# A nanobody against TraF

The target was the conjugal transfer protein TraF from the Asgard group.

Target sequence: MLEWISQDIFPNFIRMNENVIAYFYSPQCGACKFQTPVLEQITSIFGNKIHIGQIDVMTNNRLAMEYGITATPTLMFFKKGKKVRFKFKGNRVDRLLGAQDFNRLRGVVNFLINMKII

Starting nanobody, numbered sequentially along the chain: EVQLVESGGGLVQPGGSLRLSCAASGVTLSTVAMGWFRQAPGKGREFVATHIVGGGGDRTNYADSVKGRFTISRDNAGNSVYLQMNSLRAEDTAVYYCLFQLSDGRLGGMILLYWGQGTQVTVSS

Backbone model:
């Protein structure tokens, strides 16, 4: 189940949970209509190994600006409170822009769960 | 390239009025939402008003703290958004920011966000 996260709660959300997806969303976002069900599937399969916070950029604009969010949907990934960078389509990135299909997200989530933080 | 120009801020006495404007240039995509946000000194940015563009009629939404005093509007071309601020109070003192949301249908319906640089409103006697 996706959790609605405010900008005031967000720091605690990423600190208290080992593996986090931050899902930046907006109500008028067509791609978000497709992205939300895929993320719900991810939570169903991975259970409590992954926590997905849904963040409305219209009401949480401070957080959106802090993380440089320029589009919705945008997915960012956190491990033990730290932003994760990873290789995606040959580039090192810290976020995914636009809607991502289930197989792609499953691969990224498996990577996130199995990575080690020193 | 999309550029936002905010204007209309300034110093005003309590009970006074100001009208903020935000003009977007370089817009080649469909504007689907516009909004105003504010940040008072030492506080977090808060929602003020949004204007959602719709075929059957536009929708507006306001923060409870400004409802009945502030009115958001746009021109018919959708490239400018306005905030009429009446009955201003000291608590309305803040930097006001506009936001434009543009639809990019070529990217699977992704929404692009453009933020203004802010205009100062000071309500002081």
């Amino acid at each position: 189940m996706l959790e609605w996260i405010s900008q005031d709660i967000f720091p605690n959300f990423i600190r208290m949970n080992e593996n986090v997806i931050a899902y930046f969303y907006s109500p008028q976002c067509g791609a978000c209509k497709f992205q939300t069900p895929v993320l719900e599937q991810i939570t169903s399969i991975f259970g409590n190994k992954i926590h997905i916070g849904q963040i409305d950029v219209m009401t949480n604009n401070r957080l959106a600006m802090e993380y440089g969010i320029t589009a919705t949907p945008t997915l960012m990934f956190f491990k033990k409170g730290k932003k994760v960078r990873f290789k995606f389509k040959g580039n090192r990135v810290d976020r995914l822009l636009g809607a991502q299909d289930f197989n792609r997200l499953r691969g990224v989530v498996n990577f996130l769960i199995n990575m080690k933080i020193i | 390239e999309v550029q936002l120009v905010e204007s209309g801020g300034g110093l005003v006495q309590p009970g006074g009025s100001l009208r903020l404007s935000c003009a977007a240039s370089g817009v080649t995509l469909s504007t689907v939402a516009m909004g105003w946000f504010r940040q008072a000194p030492g506080k977090g940015r808060e929602f003020v008003a949004t204007h959602i563009v719709g075929g059957g009629g536009d929708r507006t939404n306001y923060a409870d703290s400004v409802k009945g005093r502030f009115t958001i509007s746009r021109d018919n071309a959708g490239n400018s958004v306005y905030l009429q601020m009446n009955s201003l109070r000291a608590e309305d003192t803040a930097v006001y920011y506009c936001l434009f949301q543009l639809s990019d249908g070529r990217l699977g319906g992704m929404i692009l966000l453009y933020w203004g640089q802010g205009t100062q409103v000071t309500v002081s006697s």

Every structure and binding outcome here came from computation, with no experimental measurement.

## CDR3 and its neighbouring loops

The first variant combined V32L in CDR1 with G108F in CDR3 and was expected to hurt binding. Binder V32 had grazed target Q28, and G108 had grazed target G30 and A31. With both enlarged, no reliable binding pose emerged, so the starting design remained the current lead.

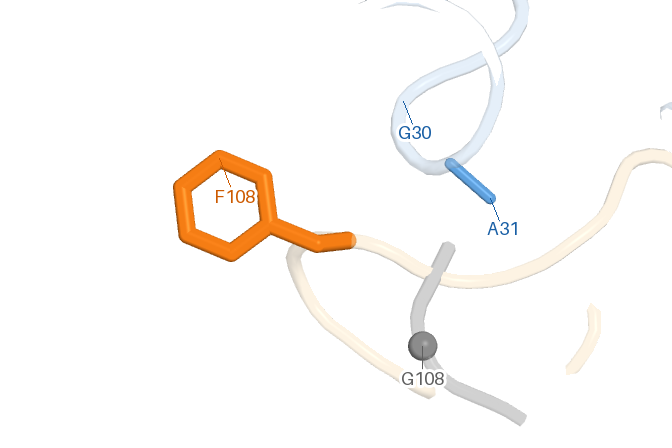
G108F beside target G30 and A31, with the old side chain gray, the new one orange and target residues blue. These views use one predicted model apiece and draw its polar contacts as dashes; only those that persist from model to model count as bonds in the text.

S30R, Q101L, L112H and L113F together were also expected to hurt. Binder Q101 had rested on target M58, while L113 had packed against target V57 and T70 and formed a backbone hydrogen bond with T70. The new complex was too uncertain to show which swap mattered.

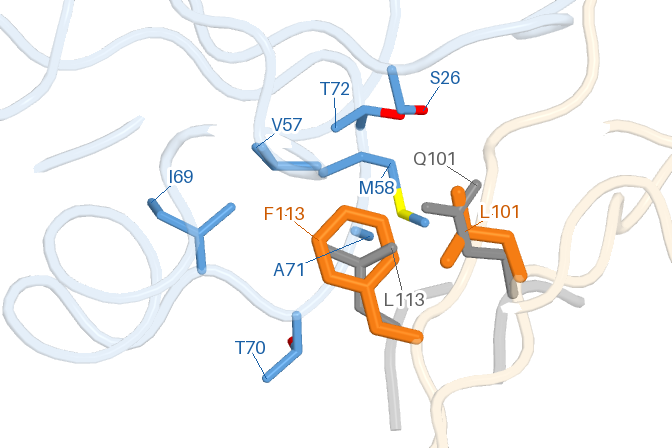
L113F and Q101L near target V57, M58 and T70.

Pairing L99P with I111L was expected to hurt, and gave no dependable pose. Binder I111 had touched target Q28 and C29 and made a backbone hydrogen bond with T72. L99 had no stable target contact, but proline there may have distorted the base of CDR3.

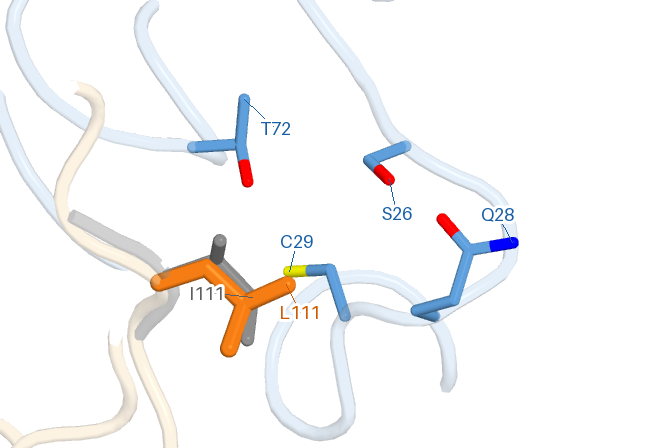
I111L among target S26, Q28, C29 and T72.

I111N with L112Y was expected to help, and this variant became the current lead. Binder N111 kept the contacts with target C29 and T72 and added a hydrogen bond to the Q28 backbone. Y112 packed on target A71, which leucine had only brushed. Elsewhere, binder I52 reached target P27, L99 reached M58, and Q101 hydrogen-bonded to S26. A small amide plausibly suited the exposed backbone of this target loop, although the two swaps were not separated.

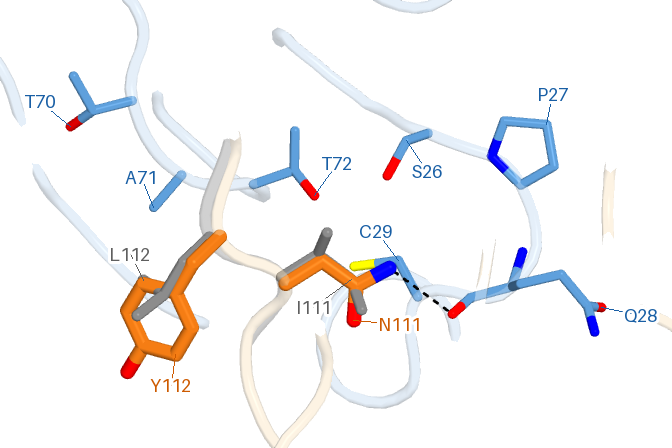
I111N and L112Y near target Q28, C29, A71 and T72.

## The CDR3 residues facing target G30, A31 and F34

A variant carrying T50P, I52T, G108Y and G109A was expected to hurt. It altered the CDR2 side chains lying on target M58, P27 and Q28, along with binder G109, whose backbone had bonded to target A31. No convincing pose remained.

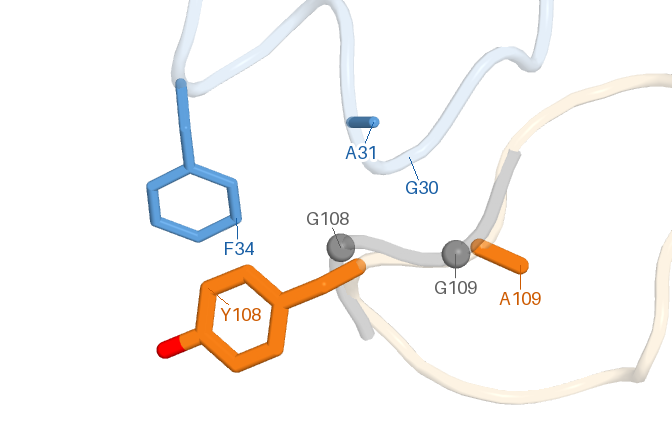
G108Y and G109A beside target G30, A31 and F34.

T31P and G108L were expected to help, and both were carried forward. Binder L108 packed against target F34, offering the aromatic ring a nonpolar surface that glycine lacked. Binder position 31 made no lasting contact before or after, and a backbone hydrogen bond from binder V53 to target Q28 disappeared. The new packing was a possible source of the gain, as was stiffening of CDR1 by proline.

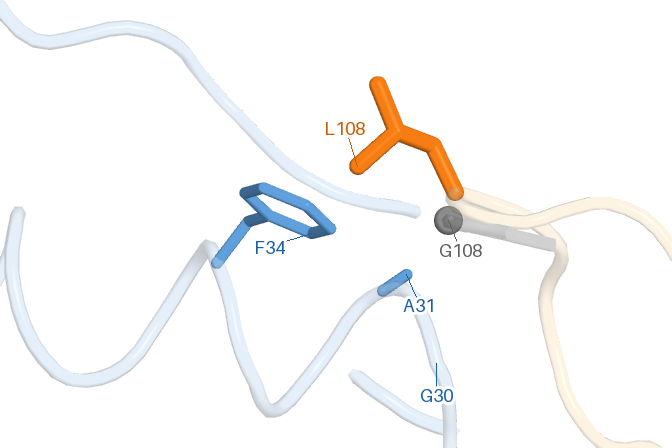
G108L near target G30, A31 and F34.

G109T plus N111R was expected to hurt badly. The original residues had hydrogen-bonded to the backbone of target A31, Q28 and T72. Their larger replacements may not have fitted so close to the target's main chain, and the binder could not be placed reliably.

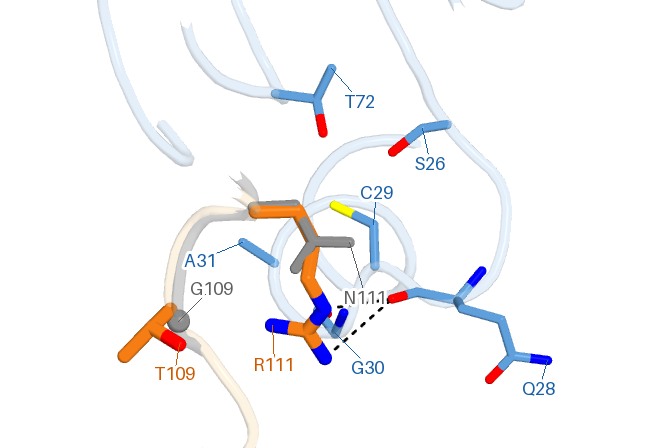
N111R and G109T near target Q28, C29, A31 and T72.

At the same positions, G109W and N111K were likewise expected to hurt greatly. A bulky ring and a long, charged side chain replaced the same compact hydrogen-bonding pair, again leaving the pose unresolved.

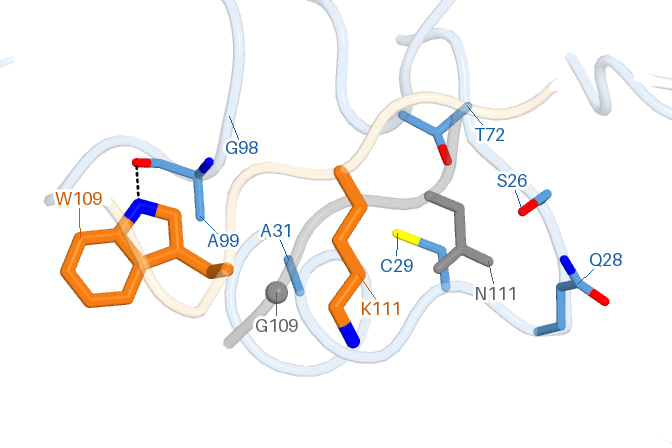
N111K and G109W near target Q28, A31, T72 and G98.

The combination of L107R, L108G, N111I and Y112H was expected to hurt. Binder positions 107 and 108 now only skimmed target F34, and H112 only skimmed T70 and A71. I111 kept the backbone bond to target T72, but its hydrocarbon side chain could not hydrogen-bond to Q28. Binder Q101 also lost its bond to target S26. With so many contacts weakened, no single cause stood out.

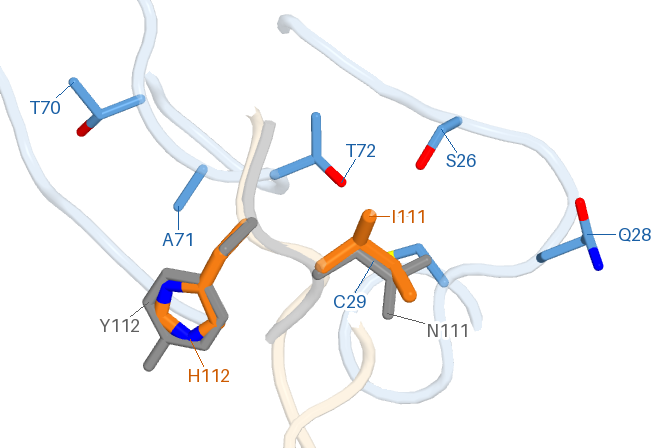
N111I and Y112H near target Q28, C29, A71 and T72.

V32H, L107Y, L108I and G109H were expected to hurt substantially. They changed the binder's packing on target Q28 and F34 and put a ring on the residue bonded to A31. No trustworthy pose was found.

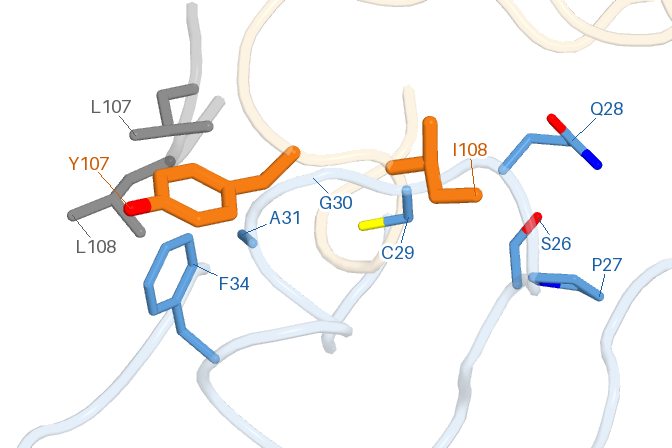
L108I and L107Y near target G30, A31 and F34, with the variant laid onto the earlier design's pose.

M34Q with G109M was expected to hurt severely, and also lacked a clear pose. Binder M34 had scarcely met target M58, though a polar replacement could have disturbed the nanobody's own core. The loss of G109 was again a suspect, since glycine permits close approaches and backbone angles that other residues resist.

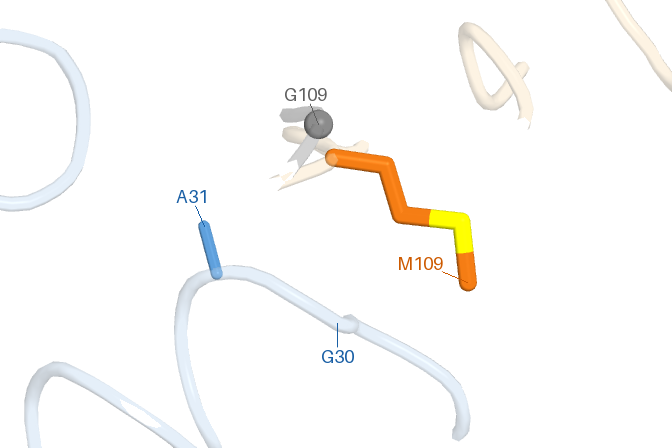
G109M beside target G30 and A31.

## Around target M58 and the S26–C29 loop

V53I, Q101I, G105A and L108G were expected to help and formed the next current lead. Binder I101 gave up glutamine's hydrogen bond to target S26 and packed on M58, a reasonable match between nonpolar side chains. N111 gained a hydrogen bond to the target P27 backbone. Binder position 53 still only grazed target Q28, and 105 stayed clear of the target. The return to G108 gave up packing on target F34, suggesting that this contact was dispensable.

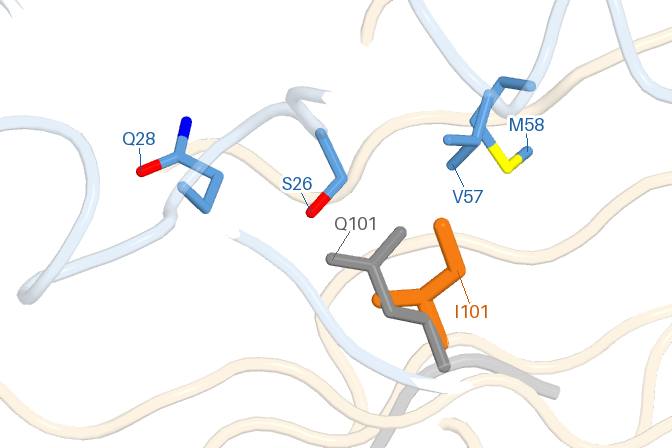
Q101I near target S26, Q28, V57 and M58.

A33N and G108A were expected to make little difference and were not kept. Binder N33 lay against target M58 as alanine had, while A108 restored packing on F34. Unless the swaps offset each other, that added contact was worth little.

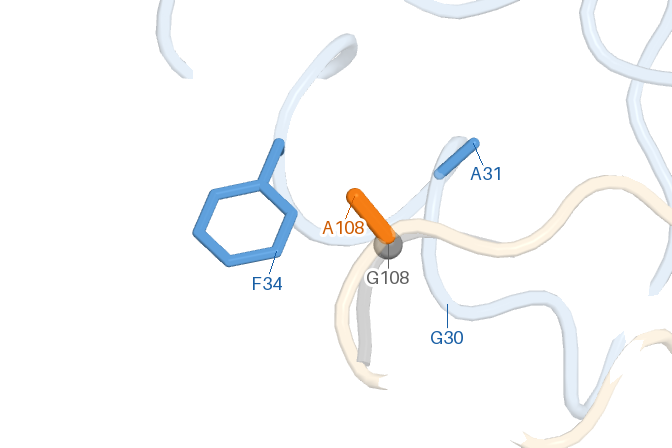
G108A near target G30, A31 and F34.

V32L, I52D, G109M and N111Q were expected to hurt markedly, and no credible pose survived. Binder V32 and I52 had packed on target Q28 and P27, and G109 had bonded to A31. N111 had hydrogen-bonded to target S26, P27, Q28 and T72. Glutamine's extra carbon may have misplaced the amide, but the other swaps could equally have been responsible.

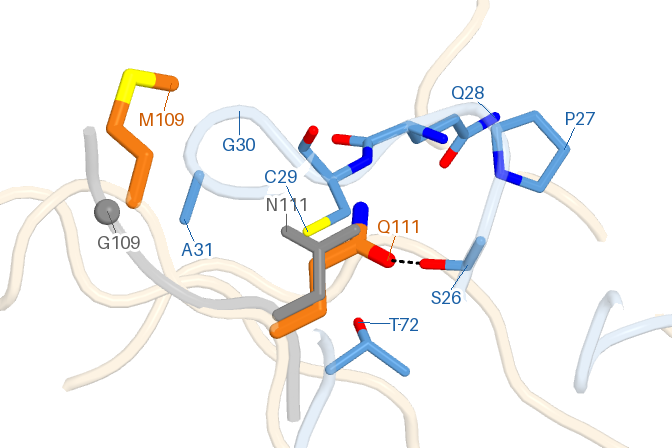
N111Q and G109M near target S26, P27, Q28, A31 and T72.

## The CDR3 strand along target T70–T72

I53V with L113F was expected to hurt considerably. Binder F113 retained leucine's contacts with target V57, T70 and A71 and also reached S26 and T72. Position 53 stayed marginal, while binder I52 lost target P27. Because earlier leads had carried V53, the likelier explanation was that the ring crowded the site despite touching more of it.

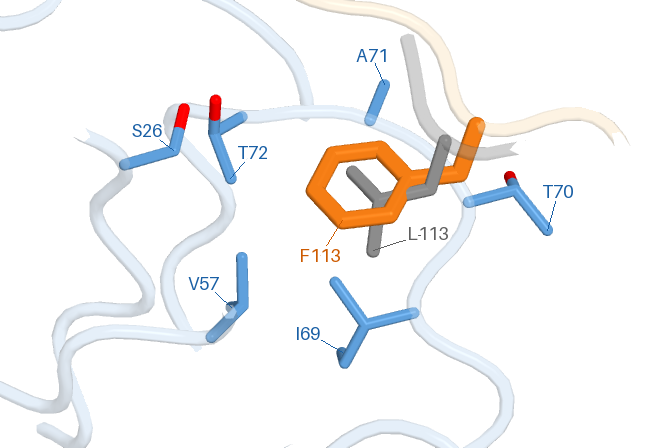
L113F among target S26, V57, T70, A71 and T72.

A33I, L99I, M110T and L113S were expected to hurt heavily. Binder A33 and L99 had bordered target M58, M110 had covered L97 and G98, and L113 had sat against V57, T70 and A71. Shorter, polar residues at 110 and 113 probably removed useful packing, but the pose was too doubtful to confirm this.

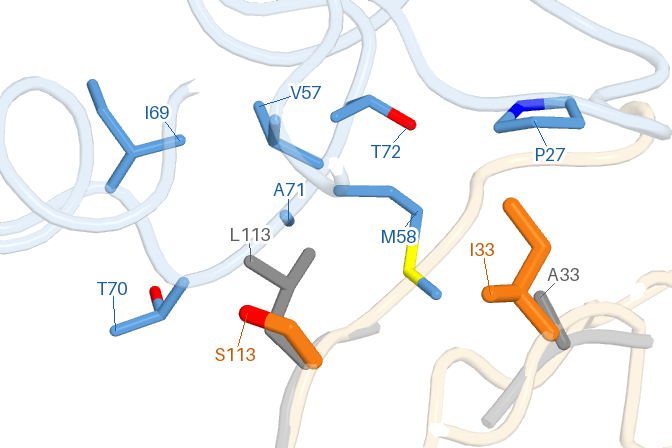
L113S and A33I near target V57, M58 and T70, with the variant laid onto the earlier design's pose.

## From the CDR3 tip to positions 111 and 112

S30R, S103E, R106S and L107R were expected to help, and all entered the current lead. Binder positions 30 and 106 had no consistent target contact, E103 only grazed target Q28 and G30, and R107 left F34. New backbone hydrogen bonds joined binder G108 to target A31 and G109 to G30, while N111 lost its bonds to the P27 and Q28 backbone. The new side chains' own contacts did not explain the gain, which may have come from a reshaped loop.

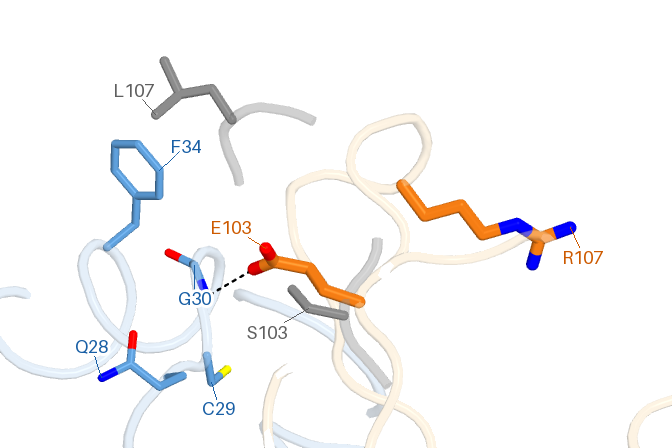
S103E and L107R near target Q28, G30 and F34.

N111Y with Y112L was expected to hurt sharply. Binder Y111 kept the backbone bond to target T72, packed on S26, Q28 and C29 and hydrogen-bonded to the Q28 backbone, but lacked asparagine's bond to S26. L112 only brushed target T70 and A71, although binder M110 now reached A71. Binder A33 and F37 both lost target M58, and I52 lost P27, suggesting that the bulky ring had shifted the nanobody.

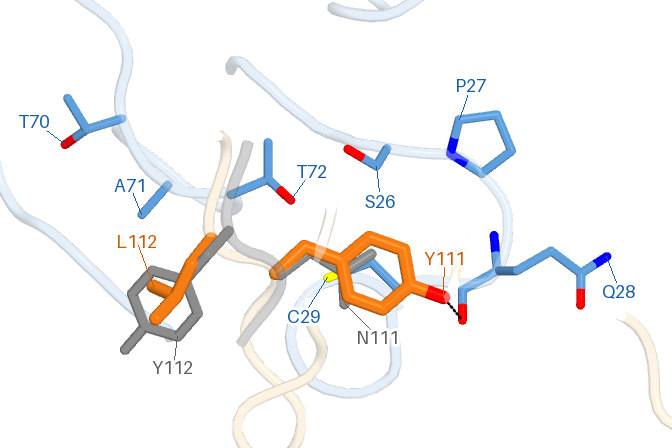
N111Y and Y112L near target S26, Q28, C29, A71 and T72.

## What the target asked of a binder

The best design overall was the variant that introduced S30R, S103E, R106S and L107R. It also inherited T31P, V53I, Q101I, G105A, I111N and L112Y. It was predicted to bind far better than the start, with moderate confidence in the interface.

Final sequence: EVQLVESGGGLVQPGGSLRLSCAASGVTLRPVAMGWFRQAPGKGREFVATHIIGGGGDRTNYADSVKGRFTISRDNAGNSVYLQMNSLRAEDTAVYYCLFILEDASRGGMNYLYWGQGTQVTVSS

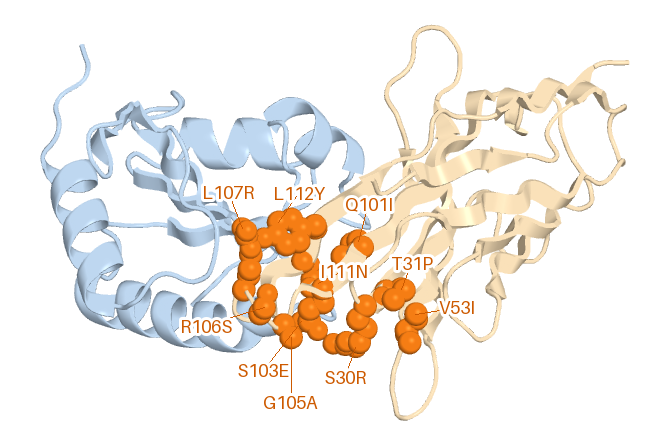
The whole final complex, with the target pale blue, the binder pale orange and side chains that differed from the start as orange spheres.

The predictions favored a CDR3 lying backbone to backbone with the target, with binder G108 and G109 against target G30 and A31, N111 against T72, and L113 against T70. The preferred side chains were a small amide at 111 for the target's S26 loop, tyrosine at 112 over A71, and leucine at 113 beside V57. Binder M110 covered target L97 and G98.

The favored design also surrounded target M58 with binder A33, F37, T50 and the nonpolar I101, while V32 and I52 met the P27–Q28 loop. Framework residues F37, R45, F47 and W115, which were never varied, covered the target surface from M58 to M65. Packing on target F34 appeared optional.

The predictions argued against replacing G109, putting long or bulky residues at 111, and giving 113 either an aromatic ring or a small polar side chain. Each warning came from variants with several swaps, so each remained an inference.